Client: The target is Immunity protein 51 of a polymorphic toxin system, from Stackebrandtia.

Target sequence: MTDTSQNKGFTHVKMVTGGHGSSIILSAGGPADAHLAGVFAEFGLEGSGYDWQSAVAGRLALDGTGVPDGVAFDSEAGMFCAYGSDTSGLLRIGAVVEGRLADAESLRAALTEVREKDLWAD

Starting minibinder: MKEFTVKSEGEEYNVIVFKNPAGALKVHVYRASTGKLAQSLRLYEKDGKISMYPAEPYEISRETAEAVVKETIKRYGLKVSEIYYSDFYQ

A model of the two together, with the target as the first chain:
């Protein structure tokens, strides 16, 4: 079966094209992030798509950057979603998500920054 | 926004579909008997191909998800040559 997503070196994140741009998506609470449920729980979180969005904001803050121009979010409880016209910005968001998926301590650091700076996704 | 019903595997599901600003079809599947969300799906269409990506909760079968996707395609009048179902867990 041929997946229409563009695999840009990602293991779990999907970059998909549809409608009027591209999106970076991750299904939350599935096999890809199951090993991180305990980390989210340390912060009183269920590991929702909104929680992943918060984690991204925290990591970007630690990096001294913000959300790339041309990127917006459309997350839901079961899915993290960033979308827009800025392909390089979206690839960076995808790499940020993949980095936290691969490193529980890095996710913890990102969420700690969210808590310290009150960067929670609403 | 479109709403419709799908019957699959002896159960009735209420389906709500809307487009988001990114152009994805956001498909929310509710179990009619409880009113609870049973599945969230996102559909991305390009060049007659549809990719389906499921999200929590994972409380419907692949067969039911396929029925929902096919009805969504019909209701939106999409001309589809190929449908890809991403990994789907029961």
């Amino acid at each position: 079966m041929t997946d229409t997503s563009q695999n840009k070196g990602f293991t779990h994140v999907k970059m998909v094209t549809g409608g009027h741009g591209s999106s970076i998506i991750l299904s939350a609470g599935g096999p890809a992030d199951a090993h991180l449920a305990g980390v989210f729980a340390e912060f009183g979180l269920e590991g929702s798509g909104y929680d992943w969005q918060s984690a991204v904001a925290g990591r970007l803050a630690l990096d001294g950057t913000g959300v790339p121009d041309g990127v917006a979010f459309d997350s839901e409880a079961g899915m993290f979603c960033a979308y827009g016209s800025d392909t390089s910005g979206l690839l960076r968001i995808g790499a940020v998500v993949e980095g936290r998926l691969a490193d529980a301590e890095s996710l913890r650091a990102a969420l700690t920054e969210v808590r310290e700076k009150d960067l929670w996704a609403d | 926004m479109k709403e419709f019903t799908v019957k699959s595997e002896g159960e009735e599901y209420n389906v709500i579909v809307f487009k988001n600003p990114a152009g994805a079809l956001k498909v929310h599947v509710y179990r009619a008997s409880t009113g609870k969300l049973a599945q969230s799906l996102r559909l991305y269409e390009k060049d007659g191909k549809i990719s389906m990506y499921p999200a929590e909760p994972y409380e419907i079968s692949r067969e039911t998800a396929e029925a929902v996707v096919k009805e969504t395609i019909k209701r939106y009048g999409l001309k589809v040559s190929e449908i890809y179902y991403s990994d789907f867990y029961q």

Consultant: All structures and changes in binding here are predictions, not measurements.

Client: What does Pro21Met/Tyr89Gln do to the binder?

Consultant: Loop residue Pro21 rests against target Tyr83, while Tyr89 grazes target Pro31. Predicted binding is weaker, with no reliable placement on the target. Proline's rigidity may matter, but either mutation could be responsible.

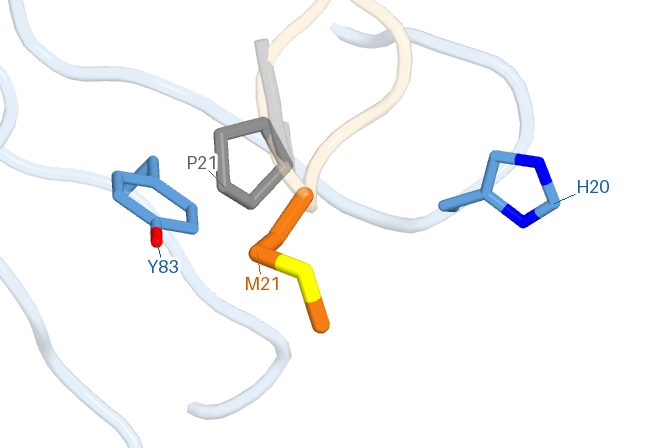
Pro21Met near target His20 and Tyr83, with the old side chain gray, the new one orange and target residues blue. In every panel, a dashed line is a polar contact in that particular model; the text counts only contacts that most of the models share.

Client: And Lys26Arg/Tyr44Ala?

Consultant: On neighboring binder strands, Lys26 forms a salt bridge with target Asp74, and Tyr44 covers target Val16 and Ile25. This variant is expected to be a much weaker binder, and its position is uncertain. Arginine keeps the charge, so I suspect the lost aromatic ring.

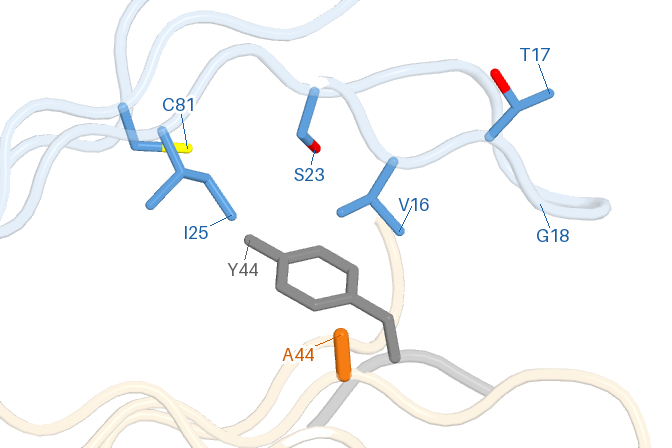
Tyr44Ala with target Val16, Ser23 and Ile25.

Client: What about Arg42Lys/Lys46Leu?

Consultant: Binder Arg42 pairs with target Asp74 and Glu76 and lies against Met79; Lys46, on the same strand, touches target Thr17. Predicted binding is weaker. Leucine keeps the Thr17 contact, but Lys42 bridges only to Asp74, a possible cause. The starting design remains the incumbent.

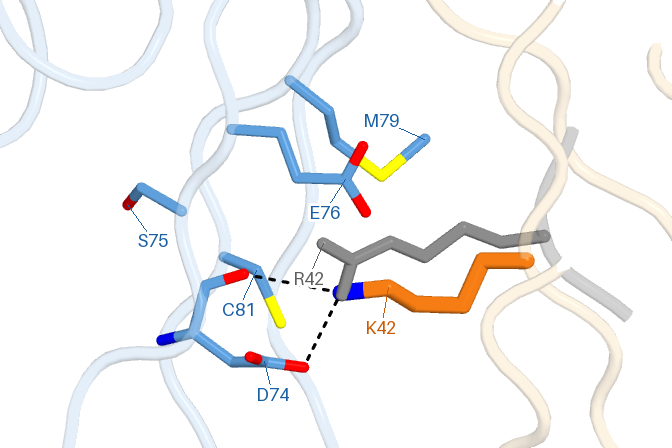
Arg42Lys with target Asp74, Glu76 and Met79.

Client: How does Ala22Ile fare?

Consultant: Ala22, in a binder loop, touches only target Tyr83. The mutant is expected to be a stronger binder and becomes the incumbent. Isoleucine also reaches target His20, Gly21 and Ser22, probably filling space alanine leaves empty. Binder Glu45 gains a backbone hydrogen bond with target Gly19.

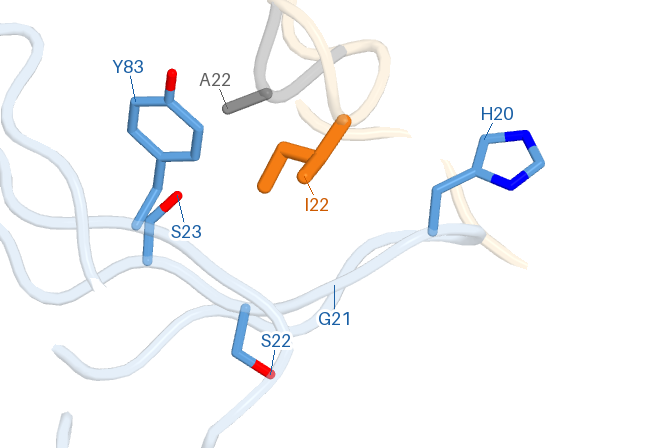
Ala22Ile with target His20, Gly21, Ser22 and Tyr83.

Client: What comes of adding Ala24Val/Lys46Phe?

Consultant: The binder's strand residue Ala24 has no steady contact, and Lys46 touches target Thr17. Predicted binding is stronger, so both mutations join the incumbent. Val24 brushes target Gly18 and Ser23, Phe46 lies on Thr17, and binder Tyr44 adds contacts with target Gly18 and Ile25. Tighter nonpolar packing is plausible, though the credit cannot be divided.

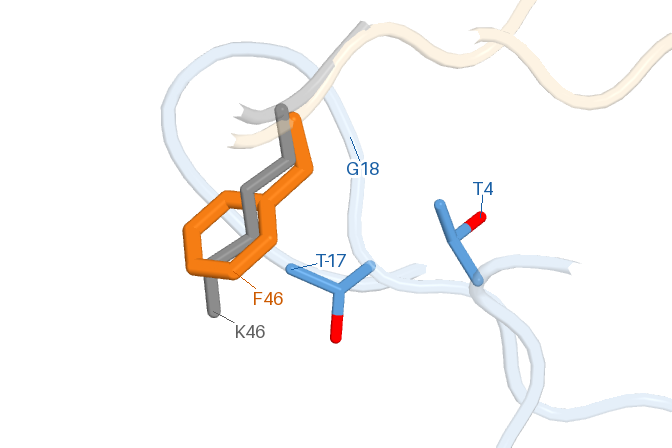
Lys46Phe with target Thr4, Thr17 and Gly18.

Client: Next is Ile22Val/Tyr53Phe.

Consultant: Binder Ile22 contacts target His20, Gly21 and Tyr83. Tyr53, on a strand, covers target Val16 and Ile25 and here hydrogen-bonds to Asp3. Predicted binding is far weaker. Phenylalanine keeps the packing but lacks the hydroxyl for Asp3, while valine loses Gly21 and a backbone bond with His20. Both losses may contribute.

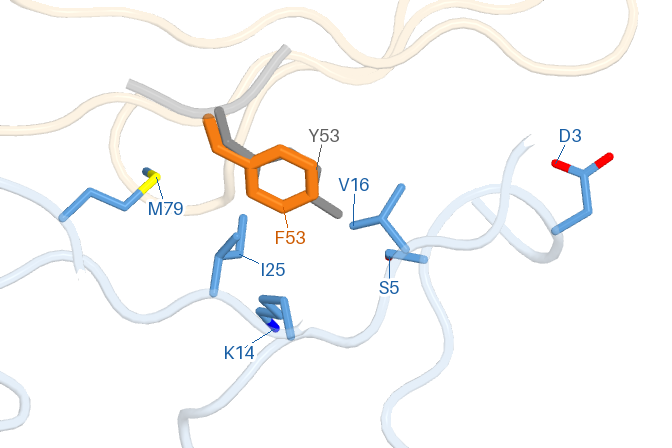
Tyr53Phe with target Asp3, Lys14, Val16 and Ile25.

Client: Suppose the pair is Ile22Val/Glu82Ile?

Consultant: Ile22 sits as before, and binder strand residue Glu82 touches target Met1 and hydrogen-bonds to the Thr2 backbone. This is expected to be a weaker binder. Ile82 makes no lasting contact, and Val22 again misses target Gly21, hinting that isoleucine's extra carbon is useful there.

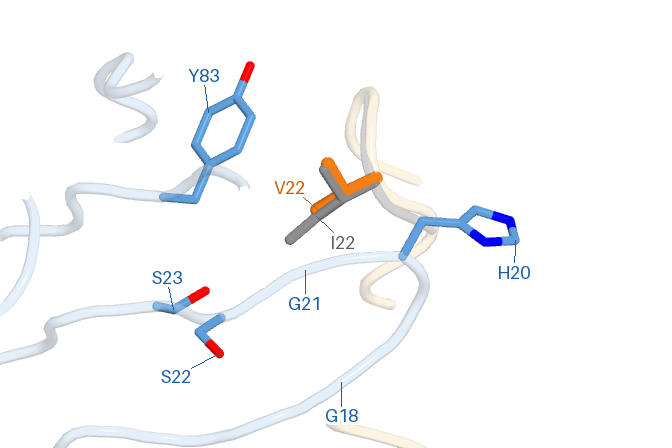
Ile22Val with target His20, Gly21 and Tyr83.

Client: What happens with Arg42Tyr/Tyr58Leu?

Consultant: Binder Arg42 bridges target Asp74 and Glu76, while loop residue Tyr58 skims target Ser27. Predicted binding is much weaker. Leu58 loses contact. Tyr42 keeps a hydrogen bond to the Asp74 backbone and lies against target Glu76, Met79 and Cys81, but packing probably cannot replace the missing salt bridges.

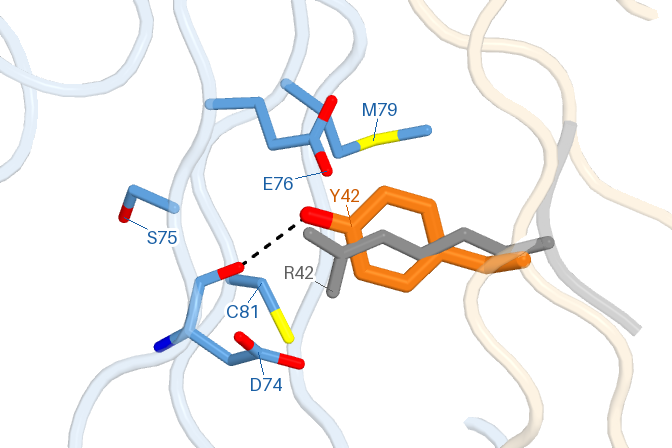
Arg42Tyr with target Asp74, Glu76, Met79 and Cys81.

Client: And Tyr84Leu?

Consultant: In the incumbent, this strand tyrosine leans on target Asp3. Predicted binding is essentially unchanged, so the incumbent stays. Leucine touches target Met1 instead, and hydrogen bonds from binder Ser51 and Glu82 to target Thr4 and Thr2 disappear. Contacts with the target's N-terminus seem to count for little.

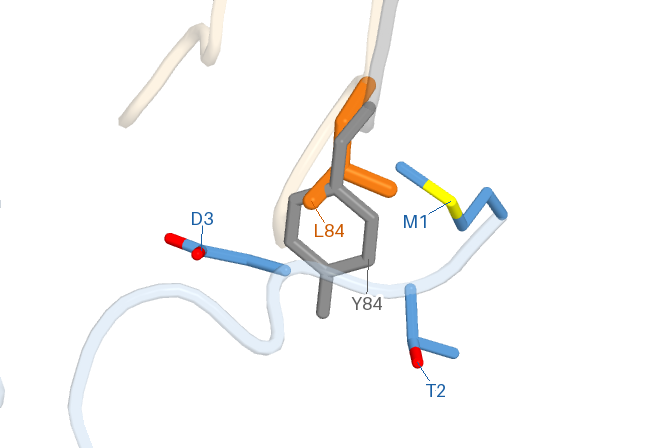
Tyr84Leu with target Met1, Thr2 and Asp3.

Client: What does Asn20Met/Lys26Glu give?

Consultant: Both binder strand residues engage target Asp74, Asn20 through a hydrogen bond and Lys26 through a salt bridge. The pair is expected to make a far weaker binder, with no trustworthy docking arrangement. Methionine cannot donate that bond, and glutamate likely repels the acidic patch.

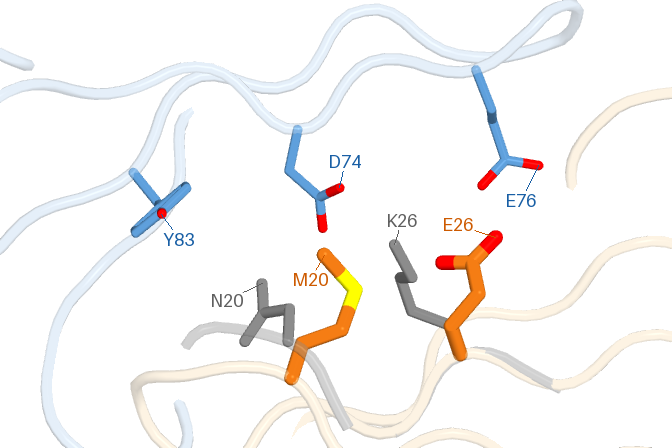
Asn20Met/Lys26Glu laid onto the earlier design's pose, with target Asp74, Glu76 and Tyr83.

Client: How about Arg42Lys alone?

Consultant: The binder's arginine spans target Asp74 and Glu76 and rests on Met79. Predicted binding is much weaker. Lysine touches all three but forms a salt bridge only with Asp74. Charge alone seems insufficient: arginine's broad guanidinium group can engage both acids, which fits the earlier rounds at this position.

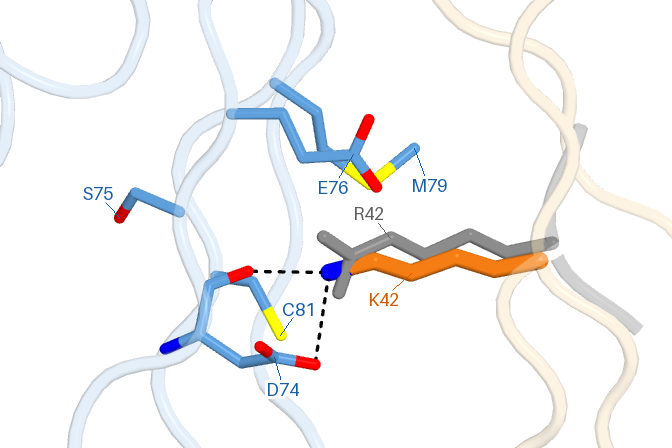
Arg42Lys with target Asp74, Glu76 and Met79.

Client: And Tyr53Leu?

Consultant: Binder Tyr53 lies over target Val16 and Ile25, its hydroxyl reaching Asp3. The mutant is expected to be a much weaker binder, and no dependable pose emerges. Leucine is hydrophobic too, but probably lacks the reach and flat face this surface needs.

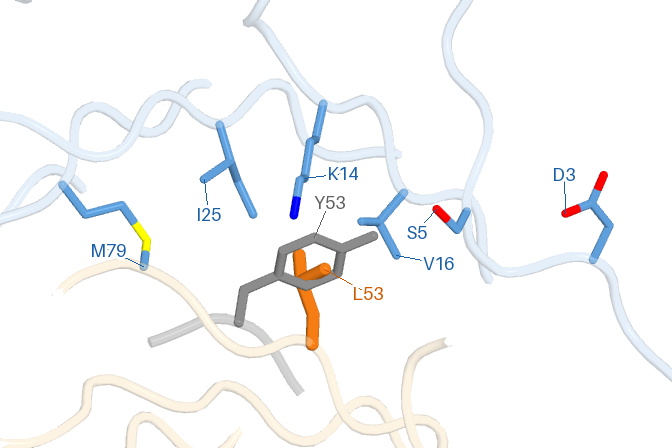
Tyr53Leu with target Asp3, Lys14, Val16 and Ile25.

Client: What about Tyr58Leu/Gln90Trp?

Consultant: Binder Tyr58 only skims target Ser27, and the terminal Gln90 grazes target Pro31 and Ala32. Predicted binding is about the same, and neither mutation is kept. Neither new side chain holds a contact. Tyr58Leu looks tolerable, pointing to Arg42Tyr as the main problem in their shared round.

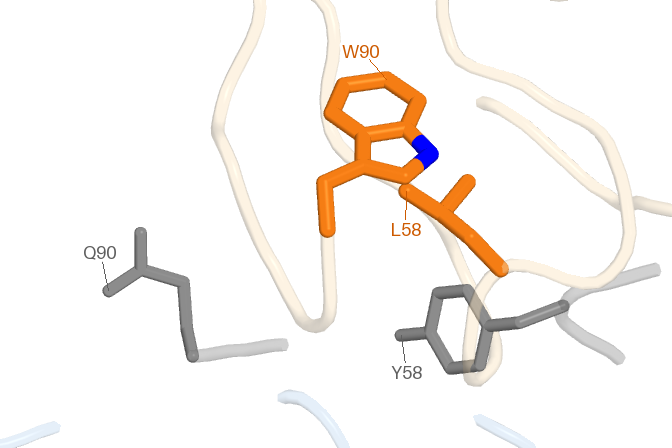
Gln90Trp/Tyr58Leu with the old binder laid onto the new pose, and no target residue close enough to draw.

Client: What do you make of Pro21Tyr/Glu45Asn?

Consultant: Binder Pro21 meets target Tyr83, and strand residue Glu45 shares a backbone hydrogen bond with target Gly19. Predicted binding is far weaker. Tyr21 still touches Tyr83, but the Gly19 bond goes, as does binder Ile22's bond with target His20. Replacing proline may disturb the loop, although neither mutation is isolated.

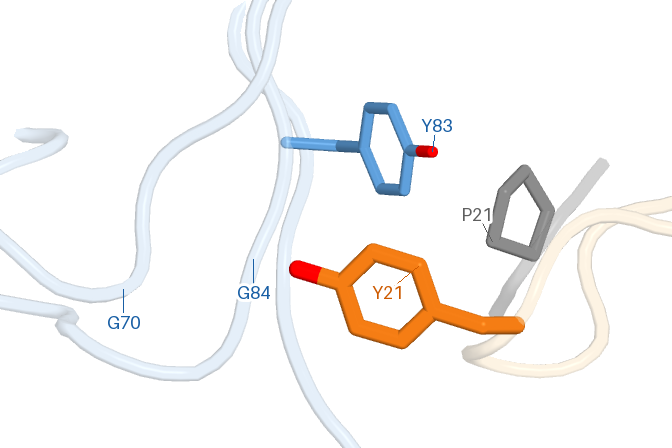
Pro21Tyr with target Gly70, Tyr83 and Gly84.

Client: And Phe46Lys/Ser51Thr?

Consultant: Binder Phe46 lies on target Thr17, and Ser51, one strand over, hydrogen-bonds to target Thr4. This is expected to be a weaker binder. Lys46 retains Thr17, Thr51 loses contact, and binder Tyr44 slips off target Gly18 and Ile25. Since Ser51's bonds seemed dispensable with Tyr84Leu, the lost phenylalanine may matter more.

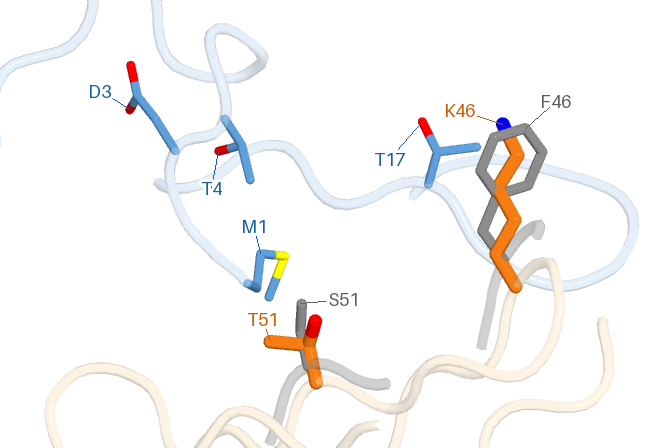
Phe46Lys/Ser51Thr with target Asp3, Thr4 and Thr17.

Client: What does Pro54Val/Glu56Gly do?

Consultant: The backbone of binder strand residue Pro54 hydrogen-bonds to target Ser27, and loop residue Glu56 brushes target Ala28, Gly29 and Gly78. Predicted binding is stronger, making this the incumbent. Val54 keeps the Ser27 bond, Gly56 forms a backbone bond with Gly78, and binder Tyr58 settles onto Ser27 and Ala28. Valine suits a strand and glycine may let the loop approach more closely, but their shares are unknown.

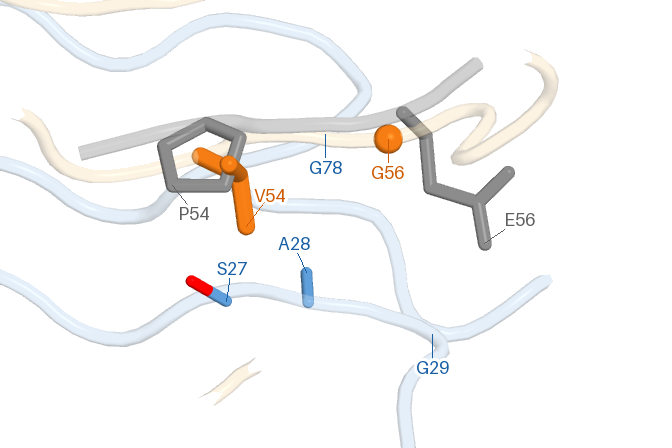
Pro54Val/Glu56Gly with target Ser27, Ala28, Gly29 and Gly78.

Client: Which design is best overall?

Consultant: That incumbent, carrying Ala22Ile/Ala24Val/Lys46Phe/Pro54Val/Glu56Gly. It is expected to be a much stronger binder than the starting design, and its interface is modelled with confidence.

Final sequence: MKEFTVKSEGEEYNVIVFKNPIGVLKVHVYRASTGKLAQSLRLYEFDGKISMYVAGPYEISRETAEAVVKETIKRYGLKVSEIYYSDFYQ

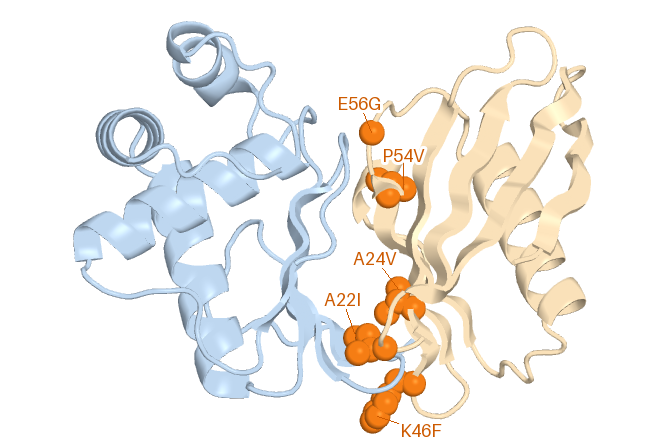
The final complex, target pale blue and binder pale orange, with side chains that differ from the start as orange spheres.

Client: So what does this target want from a binder?

Consultant: The predictions favor positive charge and hydrogen-bond donors facing target Asp74 and Glu76: binder Arg42 above all, supported by Lys26, Asn20 and Ser40. Over target Val16 and Ile25 they favor aromatic rings, supplied by binder Tyr44 and Tyr53. Binder position 22 prefers isoleucine against target His20, Gly21 and Tyr83.

With evidence only from paired mutations, they also favor binder Pro21, nonpolar Val24 and Phe46 near target Thr17 and Gly18, and Val54 with Gly56 for backbone bonds to target Ser27 and Gly78. Binder positions 84 and 90 look tolerant.

They argue against replacing binder Arg42, even with lysine, shrinking Tyr44, Tyr53 or Ile22, and putting an acid opposite target Asp74.